Student: A phenylalanine sits on a strand of this site, with tyrosines and a methionine on a helix nearby. The target is an AsnC family transcriptional regulator from Pseudomonadota.

Its sequence is: MLENVDRRILAALQTDASLSLADLSDRIALSRSACGRRLQRLESEGYIKGRVTLLNAEKVGLPLTVFISIKTNQHTSKWAERFHKVVEKLPGVLEVYRMAGETDYLLKAVVPDMPGYDQLYQQLIKAELTDVSSGFVMEEIKSTVALPL

The starting minibinder, of 81 residues, is: GRVRIEAEMEDRTPRLRIAFRDRGGRRRRLSSKARRPTPRALRLFEQMVELAYEQSNGPNPPRARFLVDDDETTLRLRLSN

This is the structural model for those sequences.
């Protein structure tokens, strides 16, 4: 279980991962050594999965987000292996989930435009899909990677 | 192939749903909705329709144009070759 100080350290890093140990220590009101030991423990225990730079999708030419729902009549491990290989090769596919309910898989993808979506779709169907439903995002109301602590 | 298009305006909110079968016989649905019929939203809707016809009927799809009346209560689709 996380202590309150640990939660404050993680919350600060979720807001600005570039904080120096000095800045973090000041913000948390700990000595540098105490903050450093806590941070090292949080990292070694796997609370921090990594550090990445987030990009503006519109500015890098990927303004169209699409959610793709897939139904398949093939439920074998052989089909699943092929499907996994297909989606691994598609850099525009950001998230893939195996779903409970009517949809078997849900994908989140980013593409430049409708021709770009079609190119992604043509690669995706190499996995032999039965039904494909695609919803195009018109407005992103909220998108955050920050977890509530 | 047959392309089914449902285009509606509800409380000034445009919505598009398209259902068709592509060349491989797969059932496909394309959908989107926007808060207002902005030029950007209507352009995406037009492109969705054109893609559906291209994938169902072949490489010469009709051009699609969505028309909205002045009070934003009606959404009409016009197809032309």
């Amino acid at each position: 279980m996380l202590e309150n100080v640990d939660r404050r350290i993680l919350a600060a890093l979720q807001t600005d991962a570039s904080l120096s140990l000095a800045d973090l220590s000041d913000r948390i009101a700990l000595s540098r050594s105490a903050c450093g030991r806590r941070l090292q423990r949080l990292e070694s225990e796997g609370y921090i999965k990594g550090r990445v730079t987030l990009l503006n999708a519109e500015k890098v030419g990927l303004p169209l987000t699409v959610f793709i729902s897939i139904k398949t009549n093939q439920h074998t491990s052989k089909w699943a292996e092929r499907f996994h290989k297909v989606v691994e090769k598609l850099p525009g596919v950001l998230e893939v989930y195996r779903m409970a309910g009517e949809t078997d898989y849900l994908l989140k993808a980013v593409v430049p435009d409708m021709p770009g979506y079609d190119q992604l779709y043509q690669q995706l169907i190499k996995a032999e899909l039965t039904d494909v439903s695609s919803g195009f995002v018109m407005e992103e109301i909220k998108s955050t990677v920050a977890l509530p602590l | 192939g047959r392309v089914r298009i449902e285009a509606e305006m509800e409380d000034r909110t445009p919505r598009l749903r398209i259902a068709f079968r592509d060349r491989g016989g797969r059932r496909r649905r394309l959908s989107s909705k926007a808060r207002r019929p902005t030029p950007r939203a209507l352009r995406l809707f037009e492109q969705m329709v054109e893609l559906a016809y291209e994938q169902s009927n072949g490489p010469n799809p009709p051009r699609a144009r969505f028309l909205v009346d002045d009070d934003e209560t009606t959404l009409r689709l016009r197809l032309s070759n």

How do they meet?

Tutor: That phenylalanine is the target's F136. The binder's third strand pairs with the target strand from T130 to F136, while its first helix lies against the target's M114, Y117 and D118. All structures and outcomes here are computed, with nothing measured in an assay. Each candidate is compared with the incumbent, the best design so far.

Student: Is the S31I candidate a poorer binder than the starting design?

Tutor: No, it is predicted to be equivalent, so S31 stays. This third-strand position makes backbone hydrogen bonds with the target's S134 and F136, and isoleucine keeps them. Because those bonds use main-chain atoms, the side chain probably matters little.

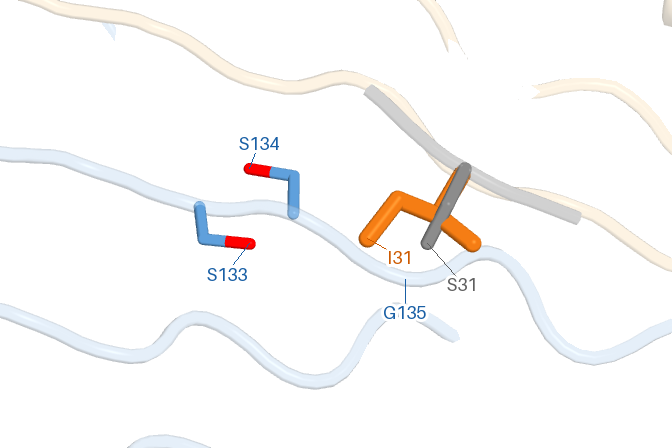
S31I is shown with the old side chain in gray, the new one in orange, and the target's S133, S134 and G135 in blue. In every panel, a dashed line is a polar contact in that particular model; the description keeps to bonds found in a majority of the models.

Student: Does L30F reduce how well the binder holds the target?

Tutor: No, the predicted hold becomes firmer, and L30F is carried forward. Leucine on the third strand rests against the target's Y117 and F136, and phenylalanine has the same partners. Its larger, flat ring plausibly fills the space beside those aromatic side chains more completely.

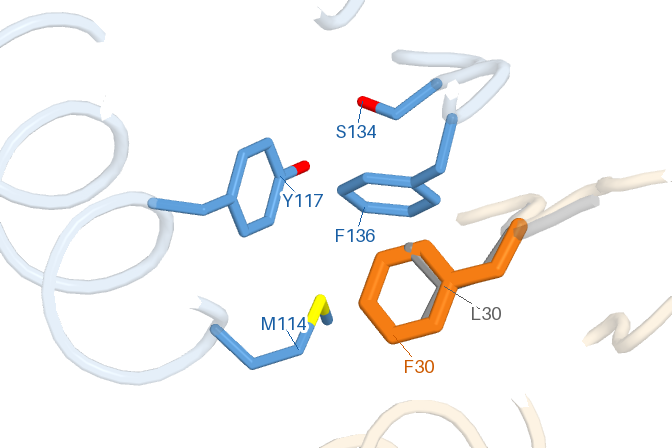
L30F is shown with the target's M114, Y117, S134 and F136.

Student: Up, down, or flat: binding after S32V?

Tutor: Flat, by prediction, so S32 remains. This strand serine hydrogen-bonds to the backbone of the target's F136. Valine replaces that bond with nonpolar contact against the target's F136 and M138, while the binder's L51 loses touch with the target's M114. The gains and losses may cancel.

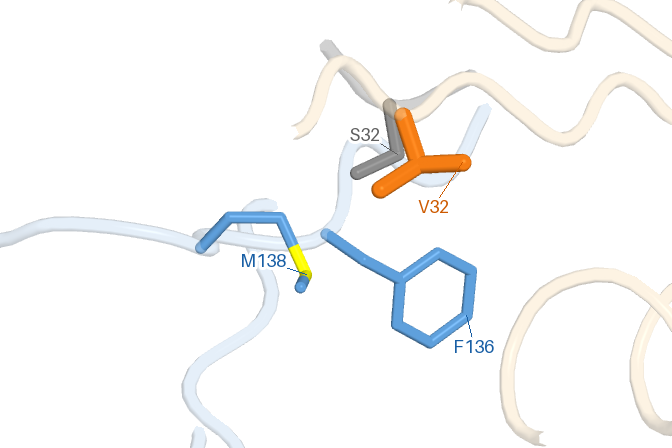
S32V appears beside the target's F136 and M138.

Student: Does R29N bring about stronger binding than the incumbent's?

Tutor: No, modelled binding matches the incumbent, which stays. Both residues pair through their backbone with the target's V132 and S134 and lie against its S133. Asparagine adds a hydrogen bond to S133, but such a bond may gain little when it replaces one to water.

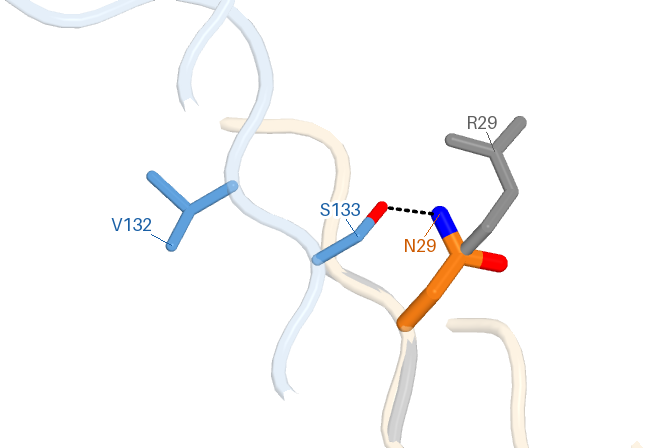
R29N is drawn with the target's V132 and S133.

Student: Claim: the D22M candidate and the incumbent bind about equally. True or false?

Tutor: False; it is predicted to bind far worse and is dropped. Aspartate, on the binder's second strand, hydrogen-bonds to the target's Y121. With methionine, the binder cannot be placed reliably on the target, so there are no new contacts to read. A carboxylate is a good partner for a tyrosine hydroxyl, and losing it may be part of the cost.

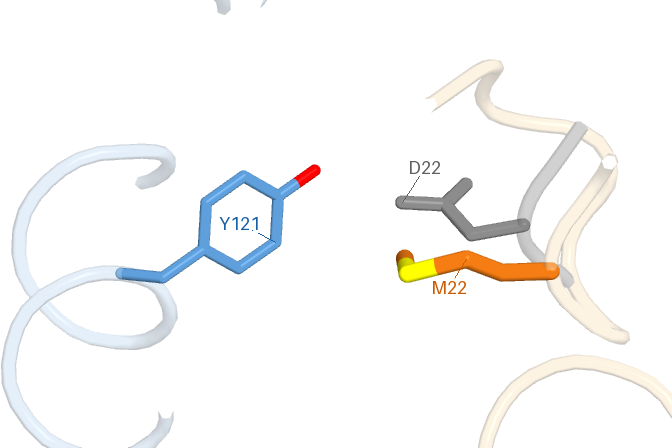
D22M is shown with the target's Y121.

Student: Would M48I be worth keeping for binding purposes?

Tutor: No, predicted binding declines, so M48 stays. From the binder's helix, both side chains reach the target's M114 and F136, so the contacts alone don't explain the drop. Flexible methionine may fit there more closely than the shorter, branched isoleucine.

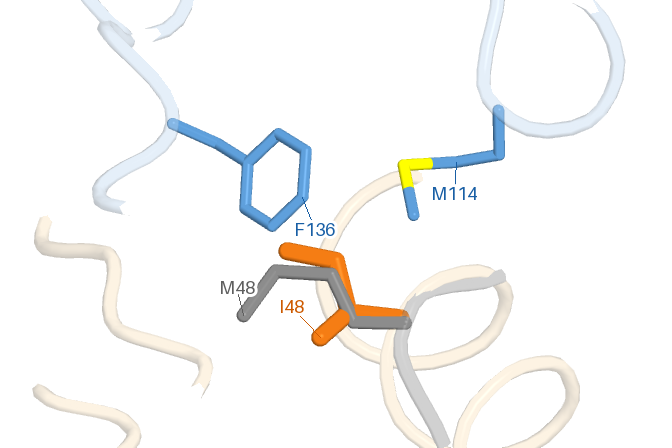
M48I appears with the target's M114 and F136.

Student: Is the L51E candidate a poorer binder than the incumbent?

Tutor: No, it is computed to be equivalent, and L51 is retained. This helix leucine touches the target's M114, Y117 and D118. Glutamate loses Y117, keeps the others and brings a negative charge close to D118. Meanwhile the binder's F30 gains contact with the target's M114, which may offset the repulsion.

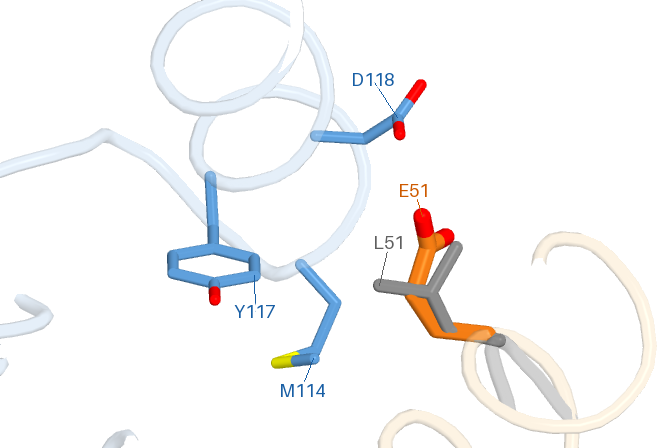
L51E is shown with the target's M114, Y117 and D118.

Student: Does F30A loosen the binder's hold?

Tutor: Yes, the predicted hold is greatly reduced, so F30 stays. Phenylalanine lies against the target's Y117 and F136, whereas the alanine candidate has no dependable bound arrangement. A methyl group presumably leaves too much of that aromatic patch uncovered.

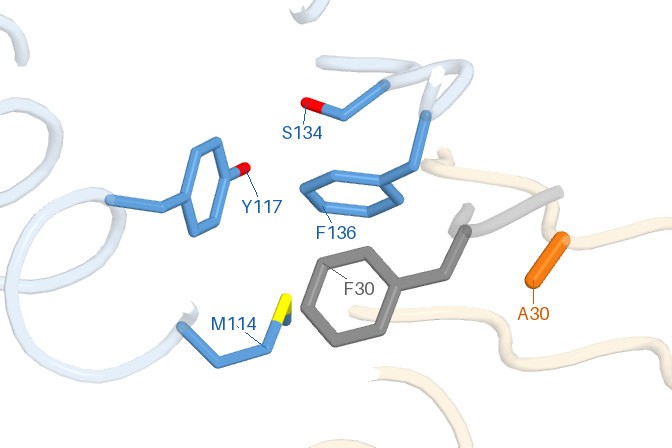
F30A is laid onto the incumbent's pose, with the target's M114, Y117, S134 and F136.

Student: After R26N, is binding up, down, or flat?

Tutor: Flat in the predictions, and R26 remains. Early in the binder's third strand, arginine hydrogen-bonds to the target's Y121 and stretches across its I125, L129 and T130. Asparagine keeps only the hydrogen bond, which suggests that the extra reach contributes little.

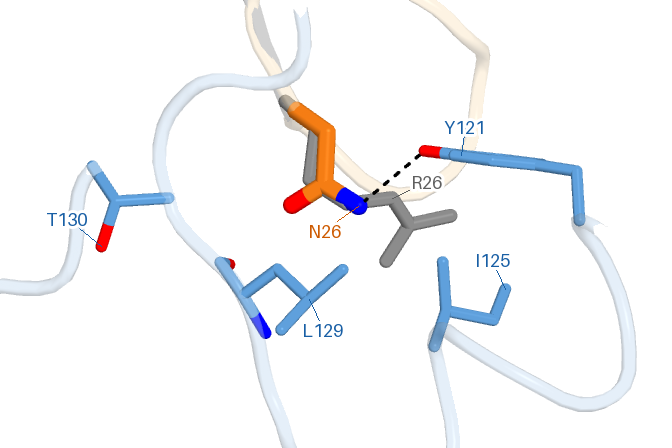
R26N is drawn with the target's Y121, I125, L129 and T130.

Student: Does K33V give stronger binding than the incumbent's?

Tutor: Yes, stronger binding is predicted, and K33V joins L30F in the incumbent. Lysine and valine both merely graze the target's M138, so direct contacts don't account for it. Valine favors strand geometry and might steady the binder's third strand.

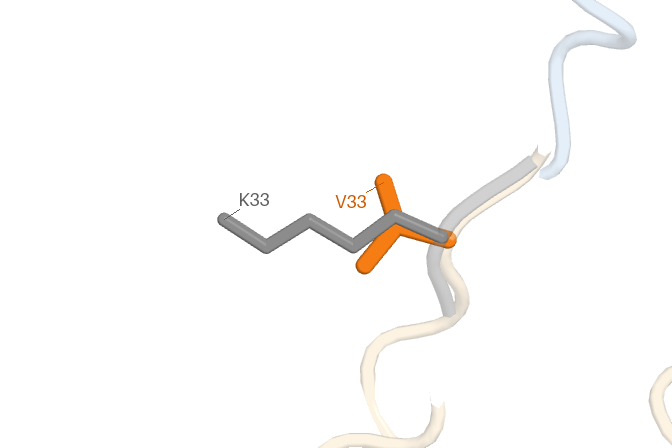
K33V is shown with no target residue near enough to be drawn.

Student: True or false: the D22P candidate binds about as well as the incumbent?

Tutor: False; its modelled binding is far worse, and D22 stays. Proline gives up the hydrogen bond to the target's Y121 and finds no lasting contact. The binder's R26 also loses the target's Y121 and L129, and the binder's R27 loses its backbone bond to the target's T130. New contacts from the binder's A41 and F45 to the target's M138 don't compensate. Proline may distort the second strand, but since methionine also fares badly, aspartate itself probably matters.

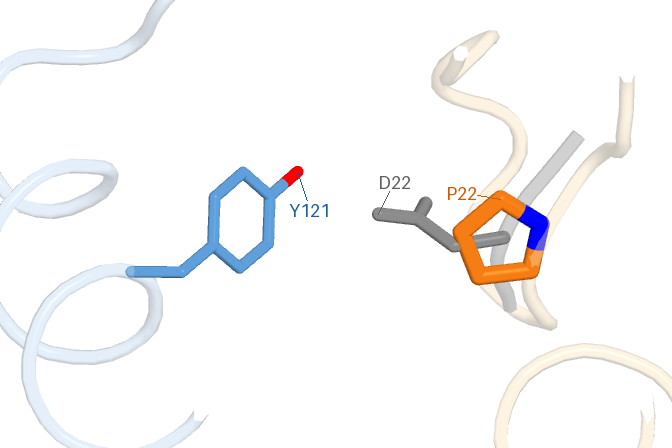
D22P appears with the target's Y121.

Student: If M48S were adopted, would it be worth keeping?

Tutor: No, binding is expected to decline, so it is set aside. Serine only brushes the target's M114 and F136, where methionine sits snugly. The binder's S32 also loses its hydrogen bond and packing with the target's F136, touching M138 instead. Together with M48I, this suggests that the position needs a long, adaptable, nonpolar side chain.

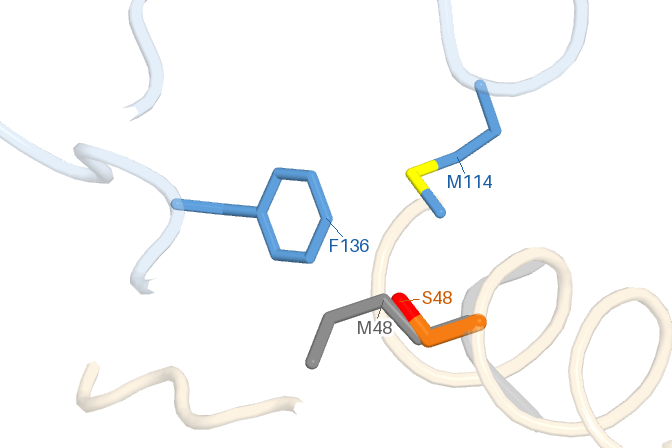
M48S is shown with the target's M114 and F136.

Student: Does R35M make a poorer binder than the incumbent?

Tutor: Yes, a poorer one by prediction, so R35 is kept. From a binder loop, arginine forms a salt bridge with the target's E139. Methionine is long but uncharged and hardly meets E139, so the lost attraction is the likely cause.

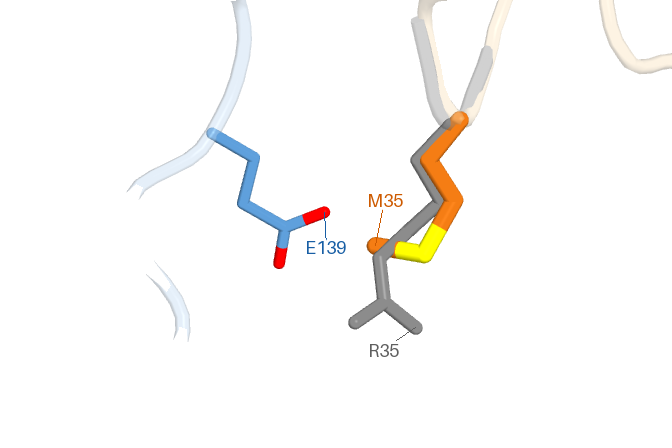
R35M is drawn with the target's E139.

Student: Does R28V weaken the hold on the target?

Tutor: No, the computed hold is firmer, and R28V is carried forward with L30F and K33V. In the incumbent, this strand arginine hydrogen-bonds to the target's Y121 and leans on it; valine only skims Y121 and V132. The binder's Q55 now rests on Y121 but loses its bond to the target's Q122. The binder's R26 loses its bond to Y121, and its E54 comes near the target's like-charged D118. These changes don't readily explain a gain, though valine may stabilize the strand or leave room for Q55.

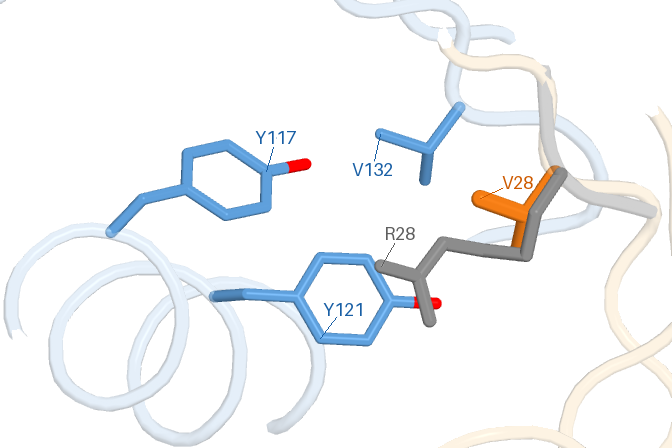
R28V appears with the target's Y117, Y121 and V132.

Student: Up, down, or flat with F30I?

Tutor: Down, in the predictions, so F30 stays. Phenylalanine touches both Y117 and F136 of the target, but isoleucine reaches only F136. The binder's S32, R35 and L44 also lose packing against the target's F136, E139 and M114, respectively. With leucine, alanine and isoleucine all behind phenylalanine, a broad ring seems to suit this patch.

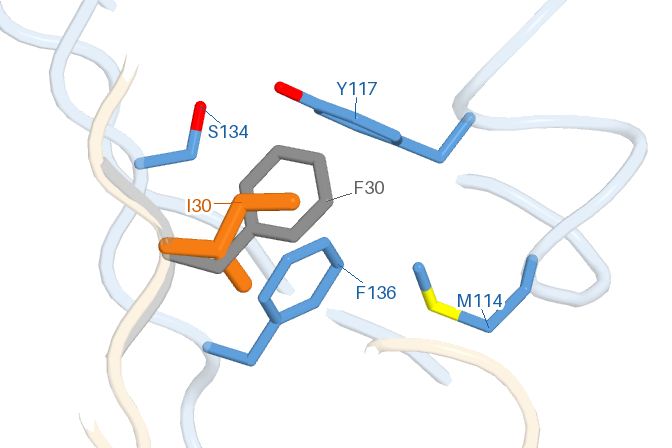
F30I is shown with the target's M114, Y117, S134 and F136.

Student: Does R29I strengthen binding over the incumbent?

Tutor: No, predicted binding is about the same, and R29 remains. Isoleucine preserves the backbone bonds to the target's V132 and S134 and the contact with its S133. Charged, polar and nonpolar residues fare alike here, so the backbone probably does the work.

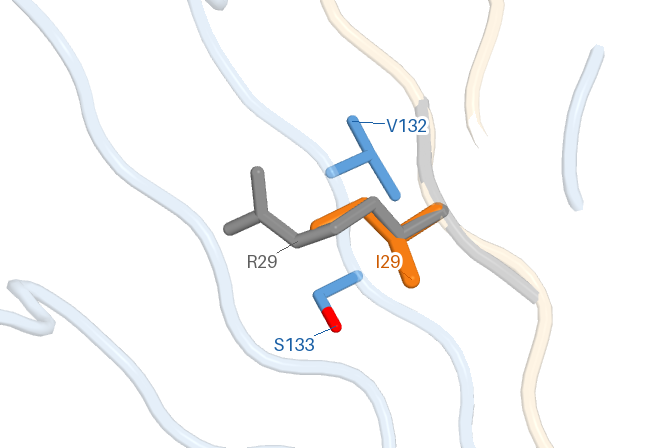
R29I is drawn with the target's V132 and S133.

Student: Which design is best overall?

Tutor: The one carrying R28V, L30F and K33V. It is predicted to bind far better than the start, and its interface is modelled with confidence.

Its sequence is: GRVRIEAEMEDRTPRLRIAFRDRGGRRVRFSSVARRPTPRALRLFEQMVELAYEQSNGPNPPRARFLVDDDETTLRLRLSN

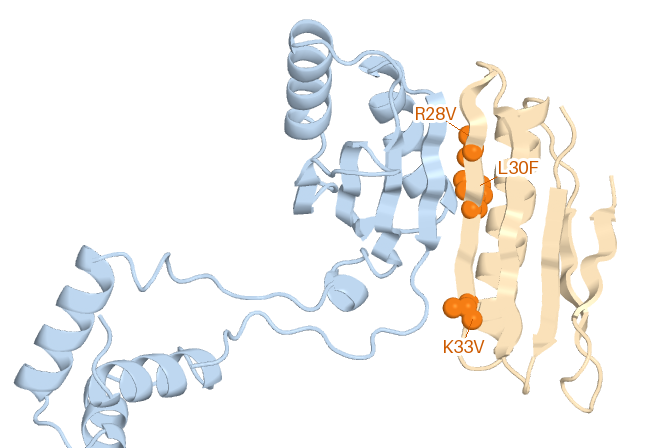
The whole final complex is shown with the target in pale blue, the binder in pale orange, and the side chains that differ from the start as orange spheres.

Student: What does this target want from a binder?

Tutor: The predictions favor a strand whose backbone, at binder positions 27, 29 and 31, pairs with the target strand from T130 to F136. Beside it, they favor an aromatic ring at binder position 30 against the target's Y117 and F136, and methionine at 48 against the target's M114 and F136. Polar partners flank that nonpolar center: the binder's D22 for the target's Y121, and the binder's positive R35 near the target's E139.

Valine is favored at binder positions 28 and 33, perhaps for supporting the strand, since it makes little contact. Binder positions 26, 29, 31, 32 and 51 tolerate the swaps tried, without predicted gain. The changes to avoid are replacing the ring at 30 with a smaller aliphatic group, shortening the side chain at 48, removing the charge at 35, and trading the aspartate at 22 for methionine or proline.